# Side-chain replacements in a nanobody against a Photobacterium exonuclease domain-containing protein

The target was an exonuclease domain-containing protein from Photobacterium, possibly a single domain of it, with the sequence: MKPISLENAVILDTETTGLDSNAEIVEISVIEAATGNVLLDTLVTPVQLIPAEAIAIHGITNRQVSGSPIFPKVFKQLLEIVKGRNVLIYNAAYDMRLISQSMKRYGIDVFPFNTQCVMEWYAEFYDEWNDYHDNYKWQSLTNAARQQGIDISDLKAHRALADCEITRRVVMAVNQQLEAQL

The starting binder was a nanobody (VHH) with the sequence: QVQLQESGGGLVQPGSSLRLSCAASGFTFGSYSMHWVRQAPGKGPEWVSSINLLGNRTGYATSVKGRFSISRDNPSKTLYLQMNSLRPEDSAVYYCARRNRGAGVMSGLAGLYRGQGTQVTVSS

Structure prediction before any mutation:
Amino acid sequence: MKPISLENAVILDTETTGLDSNAEIVEISVIEAATGNVLLDTLVTPVQLIPAEAIAIHGITNRQVSGSPIFPKVFKQLLEIVKGRNVLIYNAAYDMRLISQSMKRYGIDVFPFNTQCVMEWYAEFYDEWNDYHDNYKWQSLTNAARQQGIDISDLKAHRALADCEITRRVVMAVNQQLEAQL
Amino acid sequence: QVQLQESGGGLVQPGSSLRLSCAASGFTFGSYSMHWVRQAPGKGPEWVSSINLLGNRTGYATSVKGRFSISRDNPSKTLYLQMNSLRPEDSAVYYCARRNRGAGVMSGLAGLYRGQGTQVTVSS
């Protein structure tokens, strides 16, 4: 495995109404990978009400998303931000599925993002093998931060935005170790 | 061409030690976590041990923990397995392995590229 280049890269994270095929995005954050500068940080008004179960997890209420842009408007902004860049995502399969579901709901044509999954990259780096399942053990973002000794006490206020910065710090910590190897 | 060539197997008595070697070529060795996998006749493959690309994290199957030791030498592109206190149930073909080109990271044992293997036989 190689260091992830932070040049010409962004980090993306989302919050959603749930986990199933009807789930919609309710928050999107994007930061510049090299600098941590915020490029997008917005709530998204879903078509459906946010279920109480989802609100209990991320704290985003239907009142809070009131007056937020709908997904098609946010997606136009997202496309301009990610164009020509590598999109780093902690568990890319999840977030890209949810983006695709929201696109289909609004009849938006598929647009291929150039993505890289940080969670899979980190799982190979950390190399905790699950003997029972004969595979790498996935590490949660929280576990990855703890394992790399990353202080996240300064991160509050925004759920998706905080996770973008934590992901950035994990990539930087692992890159430093890989680069020290030559 | 990715190549993994295992060596150091043989016929030994229970309680003996063996050291397996794996010579790697055709890829950037230091960029991969490495594994040992074994397969006894009539059985499926069994994960034995792994070592991360830095060499500072190792893992072992419960059946070998405390008896086997994995190591790597990145400059010489060589993976090792020190096998101590060998038992008849350790008899198998031992394979050096890395993630297969084109396989997802989370593809399990089926996603590993392995060499030709080296036979270890522990006579009862």

The site combined helical residues of the target (Glu120, Glu124, Phe125, Tyr126, Gln177 and Leu178) with loop residues (Met1, Gln181 and much of the stretch from Asp127 to Trp138), forming a surface rich in acidic and aromatic side chains. All structures and changes in binding were computed by structure prediction, and none was measured in the laboratory. Residues were numbered sequentially along each chain, without an antibody numbering scheme. Each step was made from, and compared with, the baseline, meaning the best design up to that point.

1. A variant changing the binder's arginine 57 to leucine and methionine 106 to leucine was predicted to bind far worse than the baseline. In CDR2, Arg57 had lain against target Tyr126 and hydrogen-bonded to its backbone and side chain, while Met106 in CDR3 had rested on target Glu120, Tyr136 and Trp138. Leucine lacks both the hydrogen-bond donors of arginine and the flexible reach of methionine. Either loss could have mattered, but the variant could not be placed reliably on the target.

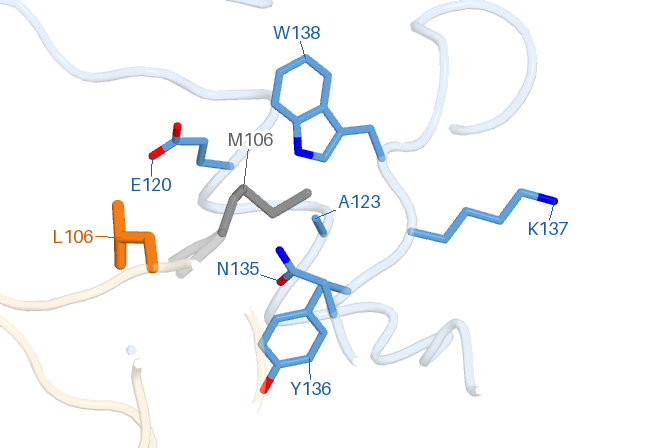
Methionine 106 to leucine, overlaid on the earlier design's pose, with the old side chain gray, the new one orange and target residues including Glu120, Tyr136 and Trp138 blue. Dashes in these pictures mark polar contacts in a single prediction; the description keeps to bonds found in a majority of the models.

2. With histidine 35 changed to tyrosine and leucine 53 to tyrosine, the nanobody was expected to be a far inferior binder. His35 in CDR1 had contacted target Trp129 and Tyr136, hydrogen-bonding to the latter, and Leu53 in CDR2 had met target Phe125 and Leu178. No dependable complex emerged. The larger rings may have crowded these positions, although their effects were not separated here.

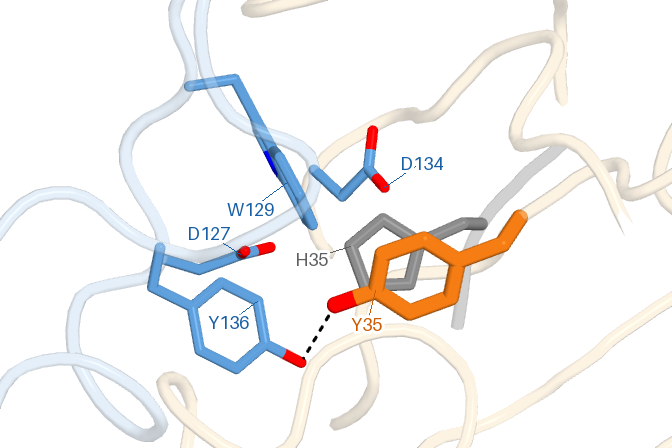
Histidine 35 to tyrosine, with target Asp127, Trp129, Asp134 and Tyr136.

3. Changing serine 33 to tyrosine and arginine 57 to isoleucine greatly diminished predicted binding. Ser33 in CDR1 had sat against target Asp127 and hydrogen-bonded to the backbone of target Glu124. Tyrosine may have been too large for that space, and an isoleucine side chain could not reproduce the arginine's hydrogen bonds to target Tyr126. The modelled arrangement was too uncertain to distinguish these explanations.

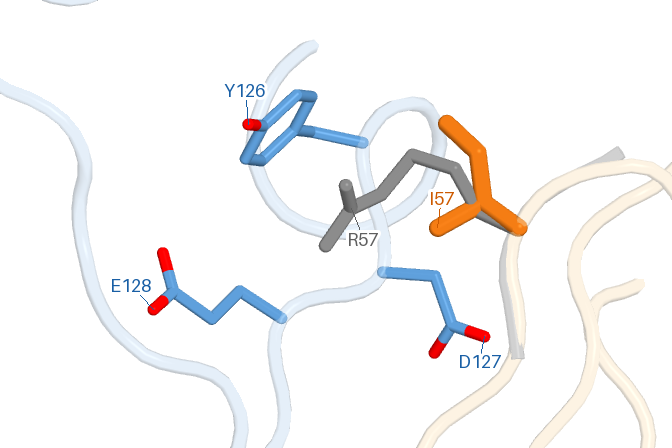
Arginine 57 to isoleucine, overlaid on the earlier design's pose, with target Tyr126, Asp127 and Glu128.

4. The binder carrying leucine 54 to isoleucine and glycine 108 to glutamine was a much weaker predicted hit than the baseline. Leu54 in CDR2 had touched target Gln181, and the backbone of Gly108 in CDR3 had hydrogen-bonded to target Asn135. The new contacts could not be established. Isoleucine branches closer to the backbone than leucine, and glutamine restricts conformations open to glycine, so either loop might have been distorted.

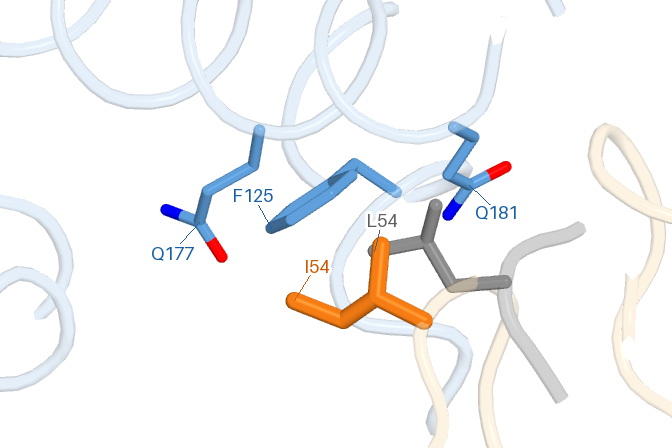
Leucine 54 to isoleucine, with target Phe125, Gln177 and Gln181.

5. The serine 107 to histidine variant was compared with the baseline, and its computed binding was far worse. Ser107 in CDR3 had only grazed target Asn135, so lost contact hardly explained why the variant had no well-defined placement. Because the backbones of its neighbours, Met106 and Gly108, bonded to Asn135, a bulky ring between them may have disturbed that part of the loop.

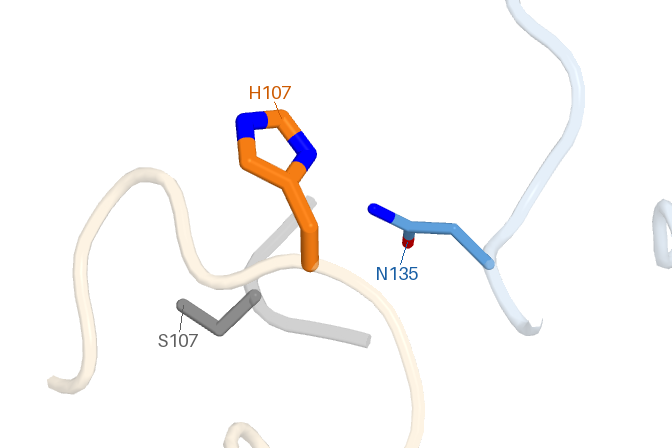
Serine 107 to histidine, overlaid on the earlier design's pose, with target Asn135.

6. Once arginine 57 was changed to isoleucine and valine 105 to proline, the design was modelled as a greatly inferior binder. Val105 in CDR3 had nestled against target Glu120, Glu124 and Tyr136. Proline removes a backbone amide hydrogen and constrains the loop, while isoleucine again removed the polar group that had engaged target Tyr126. No trustworthy complex was obtained, and neither replacement could be blamed alone.

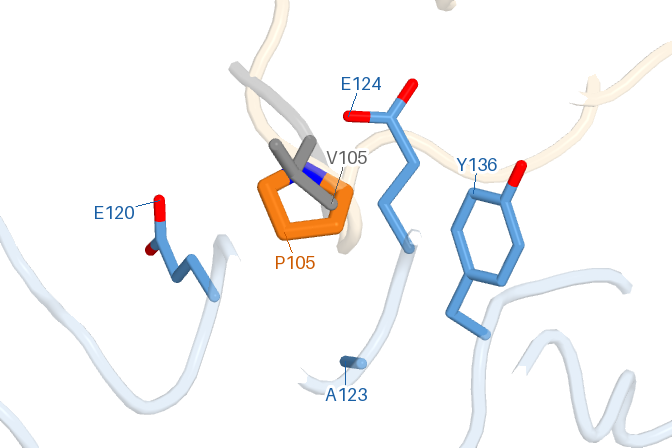
Valine 105 to proline, overlaid on the earlier design's pose, with target Glu120, Ala123, Glu124 and Tyr136.

7. In the leucine 109 to phenylalanine mutant, predicted binding was sharply diminished. Leu109 in CDR3 had lain against target Asp134, with a hydrogen bond joining their backbones. The mutant's position on the target was unresolved. Since both side chains are hydrophobic, shape was the likelier difficulty, with the rigid ring perhaps holding the backbones apart.

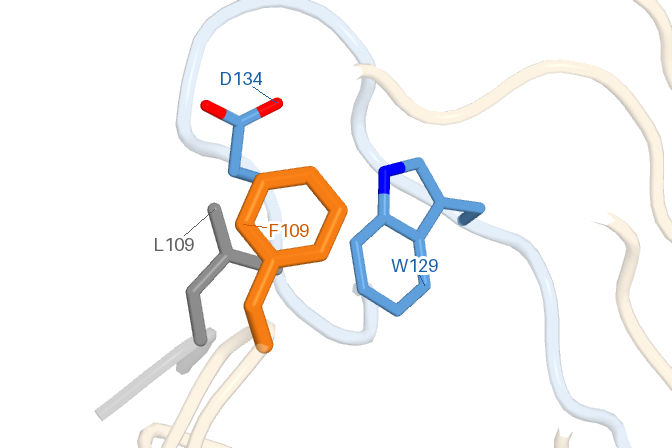
Leucine 109 to phenylalanine, with target Trp129 and Asp134.

8. The binder with isoleucine 51 changed to histidine and serine 107 to alanine was a stronger predicted hit and became the baseline. The backbone of Ile51 in CDR2 had hydrogen-bonded to target Asp127, which His51 only brushed, and Ala107 remained as marginal to target Asn135 as serine had been. Elsewhere, framework Trp47 gained a backbone hydrogen bond to target Asp134, and binder Leu53 lost contact with target Phe125. This suggested a small resettling of the interface, which could not be credited to either replacement alone.

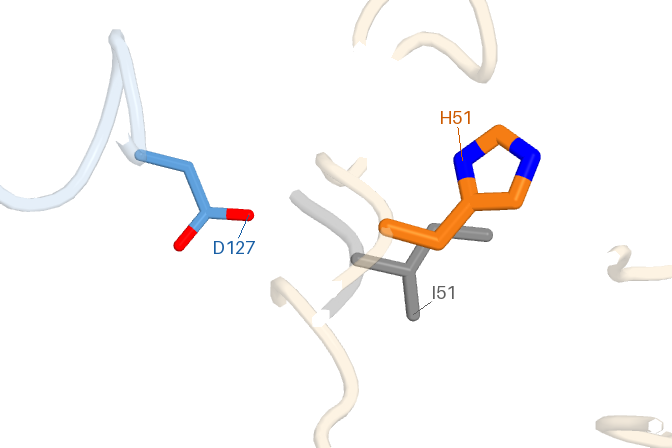
Isoleucine 51 to histidine, with target Asp127.

9. The leucine 53 to tyrosine variant was set against this new baseline, and its predicted binding was far worse. Leu53 had by now been lying against target Met1 and Leu178, a nonpolar pairing suited to an aliphatic side chain. Although no reliable geometry was available for tyrosine, its larger, hydroxyl-bearing ring probably fitted poorly. In this background the replacement was harmful without the change at position 35 that accompanied it in step 2.

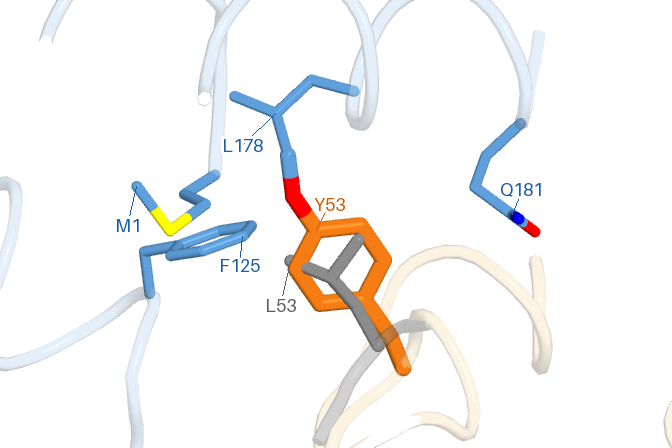
Leucine 53 to tyrosine, with target Met1, Phe125, Leu178 and Gln181.

10. With leucine 54 to isoleucine installed alone, the nanobody was predicted to be a far inferior binder. Leu54 had contacted target Phe125 and Gln181 in the baseline, whereas the variant found no convincing position. The two residues are isomers of similar hydrophobicity, so the result pointed to the location of the branch, acting on either packing or the conformation of CDR2.

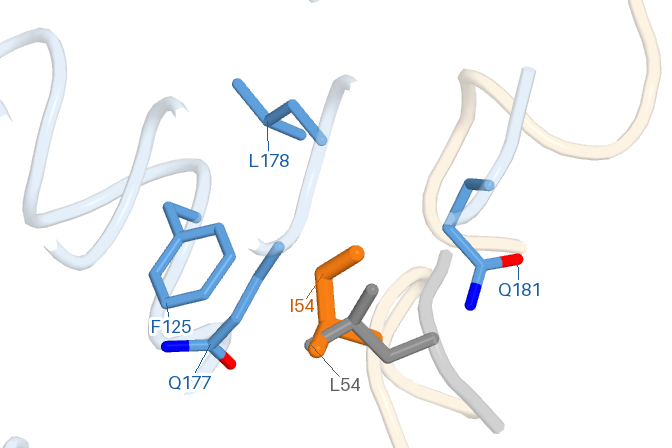
Leucine 54 to isoleucine, with target Phe125, Gln177, Leu178 and Gln181.

11. Changing methionine 106 to arginine severely reduced computed binding. Met106 had fitted against target Glu120, Tyr136 and Trp138, and no contacts could be assigned with confidence to its replacement. Arginine might have seemed a natural partner for the glutamate, but the aromatic surroundings probably favored a flexible, uncharged side chain over a charge that is costly to bury.

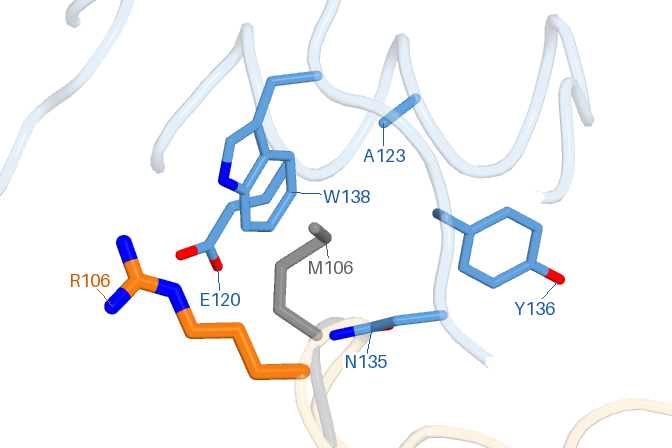
Methionine 106 to arginine, with target Glu120, Ala123, Asn135, Tyr136 and Trp138.

12. The binder carrying alanine 103 to leucine was computed to be a stronger hit, and the replacement was carried forward. Neither residue at this CDR3 position made persistent contact with the target, so the contacts did not explain the gain. An effect on the loop's own packing was possible but was not demonstrated.

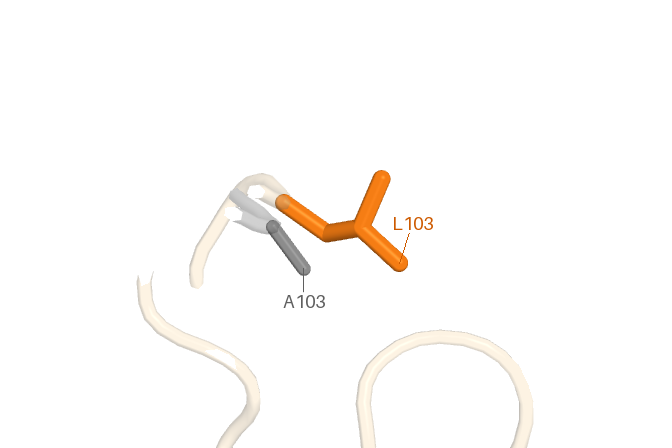
Alanine 103 to leucine, with no target residue near enough to be drawn.

13. A variant combining asparagine 52 to tyrosine with arginine 99 to valine was predicted to bind far worse than the baseline. Asn52 in CDR2 had met target Asp127 through packing and a backbone hydrogen bond, and Arg99 in CDR3 had formed a salt bridge with target Glu124. Valine could not preserve that charge pairing, and tyrosine may have crowded the target loop. The complex was too uncertain to apportion the loss.

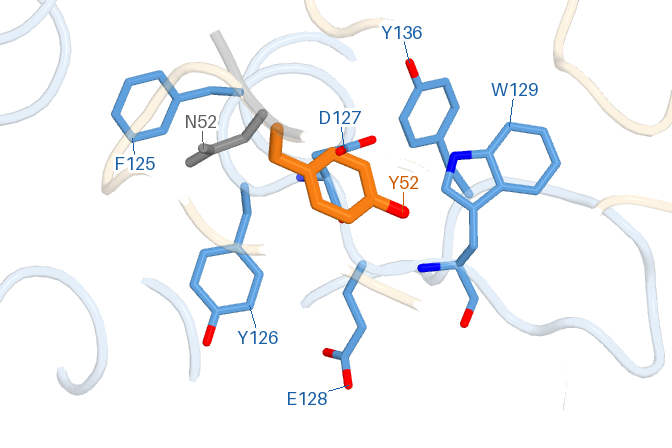
Asparagine 52 to tyrosine, overlaid on the earlier design's pose, with target residues including Tyr126, Asp127 and Trp129.

14. With serine 33 changed to glycine, the design was expected to be a superior binder and became the baseline. Ser33 had pressed against target Asp127, which Gly33 scarcely reached. Binder Ser50 lost its hydrogen bond to Asp127, but Trp47 gained packing against target Asp134, Arg99 reached target Tyr136, and the Leu53 backbone bonded to target Gln181. Removing the side chain may have let the surrounding surfaces settle together, a reading consistent with the poor result for the pair containing Tyr33 in step 3.

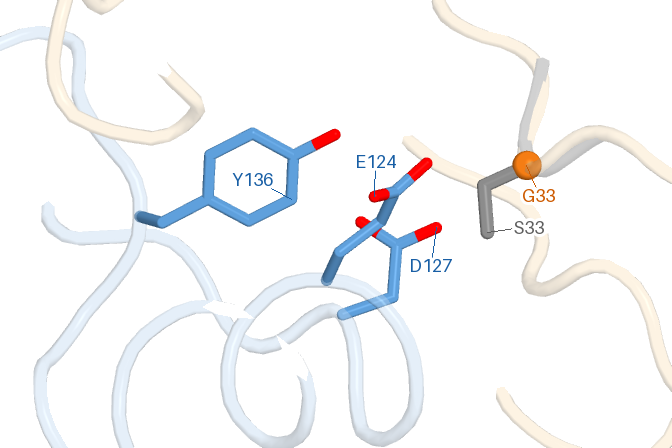
Serine 33 to glycine, with target Glu124, Asp127 and Tyr136.

15. In the valine 105 to leucine mutant, predicted binding was roughly preserved, and the baseline kept its valine. Leucine retained the contacts with target Glu120, Glu124 and Tyr136, extended to Trp138 and added a backbone hydrogen bond to Glu120. However, binder Met106 lost contact with Glu120, and the bond between the backbones of binder Leu109 and target Asp134 disappeared. The local gains appeared to be offset further along CDR3.

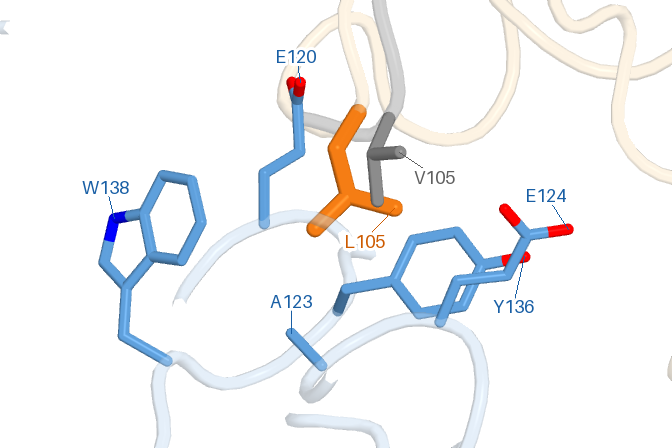
Valine 105 to leucine, with target Glu120, Ala123, Glu124, Tyr136 and Trp138.

16. The binder with leucine 53 changed to tryptophan was a far weaker predicted hit than the baseline. Trp53 lay against target Phe125, Leu178 and Gln181, but lacked the leucine's contact with Met1 and its backbone hydrogen bond to Gln181. Binder Trp47 also lost its packing and hydrogen bond with target Asp134, and binder Leu54 parted from target Gln177. The large ring seemed to be accommodated at the expense of the wider interface, in keeping with the result for tyrosine.

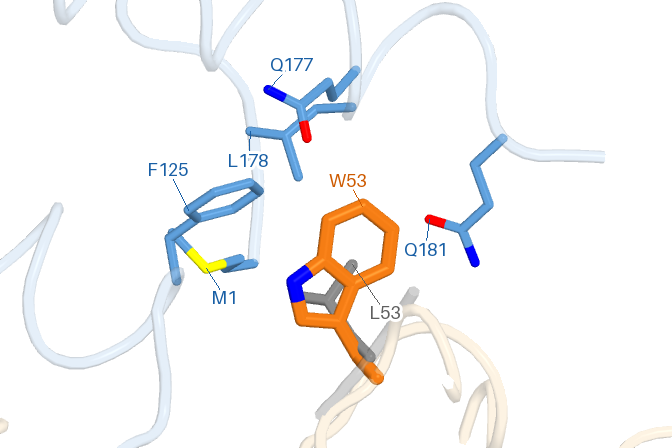
Leucine 53 to tryptophan, with target Met1, Phe125, Gln177, Leu178 and Gln181.

17. The variant changing asparagine 52 to histidine and methionine 106 to serine had far worse computed binding than the baseline. Asn52 had rested on target Asp127, and Met106 on target Glu120, Tyr136 and Trp138. Serine was probably too short and polar to cover that surface, and histidine may have been awkward beside Asp127. Without a credible model of the complex or either replacement alone, the cause remained open.

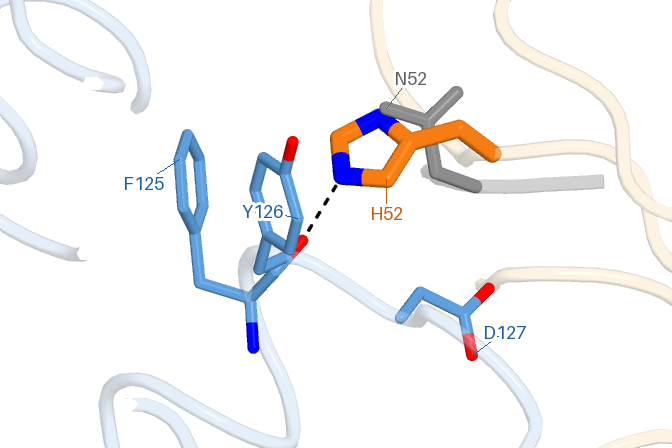
Asparagine 52 to histidine, with target Phe125, Tyr126 and Asp127.

The best design of the series was the baseline established in step 14, which carried serine 33 to glycine, isoleucine 51 to histidine, alanine 103 to leucine and serine 107 to alanine. It was predicted to bind far better than the start, and its interface was modelled with confidence. Its sequence was: QVQLQESGGGLVQPGSSLRLSCAASGFTFGSYGMHWVRQAPGKGPEWVSSHNLLGNRTGYATSVKGRFSISRDNPSKTLYLQMNSLRPEDSAVYYCARRNRGLGVMAGLAGLYRGQGTQVTVSS

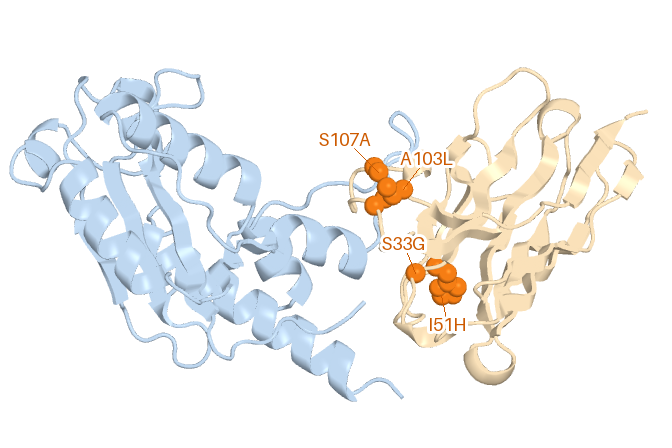
The whole final complex, with the target pale blue, the binder pale orange and the side chains that differ from the start as orange spheres.

Taken together, the predictions favored a binder that met the target's acidic groups with basic or hydrogen-bonding partners and its nonpolar surfaces with closely fitted side chains. In the best design, binder Arg99 and Arg101 formed salt bridges with target Glu124, and Arg57 hydrogen-bonded to target Tyr126. Binder His35 and Trp47 lay against target Trp129, and framework Thr62 bonded to target Asp131. The case for keeping these residues rested mainly on their modelled contacts, since they were replaced only in pairs or not at all.

Single replacements gave firmer guidance on the binder's hydrophobic positions. The predictions favored leucine at 53 and 54, near target Leu178 and Phe125, methionine at 106 against target Tyr136 and Trp138, and leucine at 109 beside target Asp134. Position 105 accepted valine or leucine. Glycine was preferred at 33 and, for no evident contact reason, leucine at 103. A small residue suited 107, although alanine there was supported only together with His51. The changes to avoid were aromatic rings at 53, 107 and 109, isoleucine at 54 and arginine at 106, each of which was enough on its own to lower predicted binding greatly.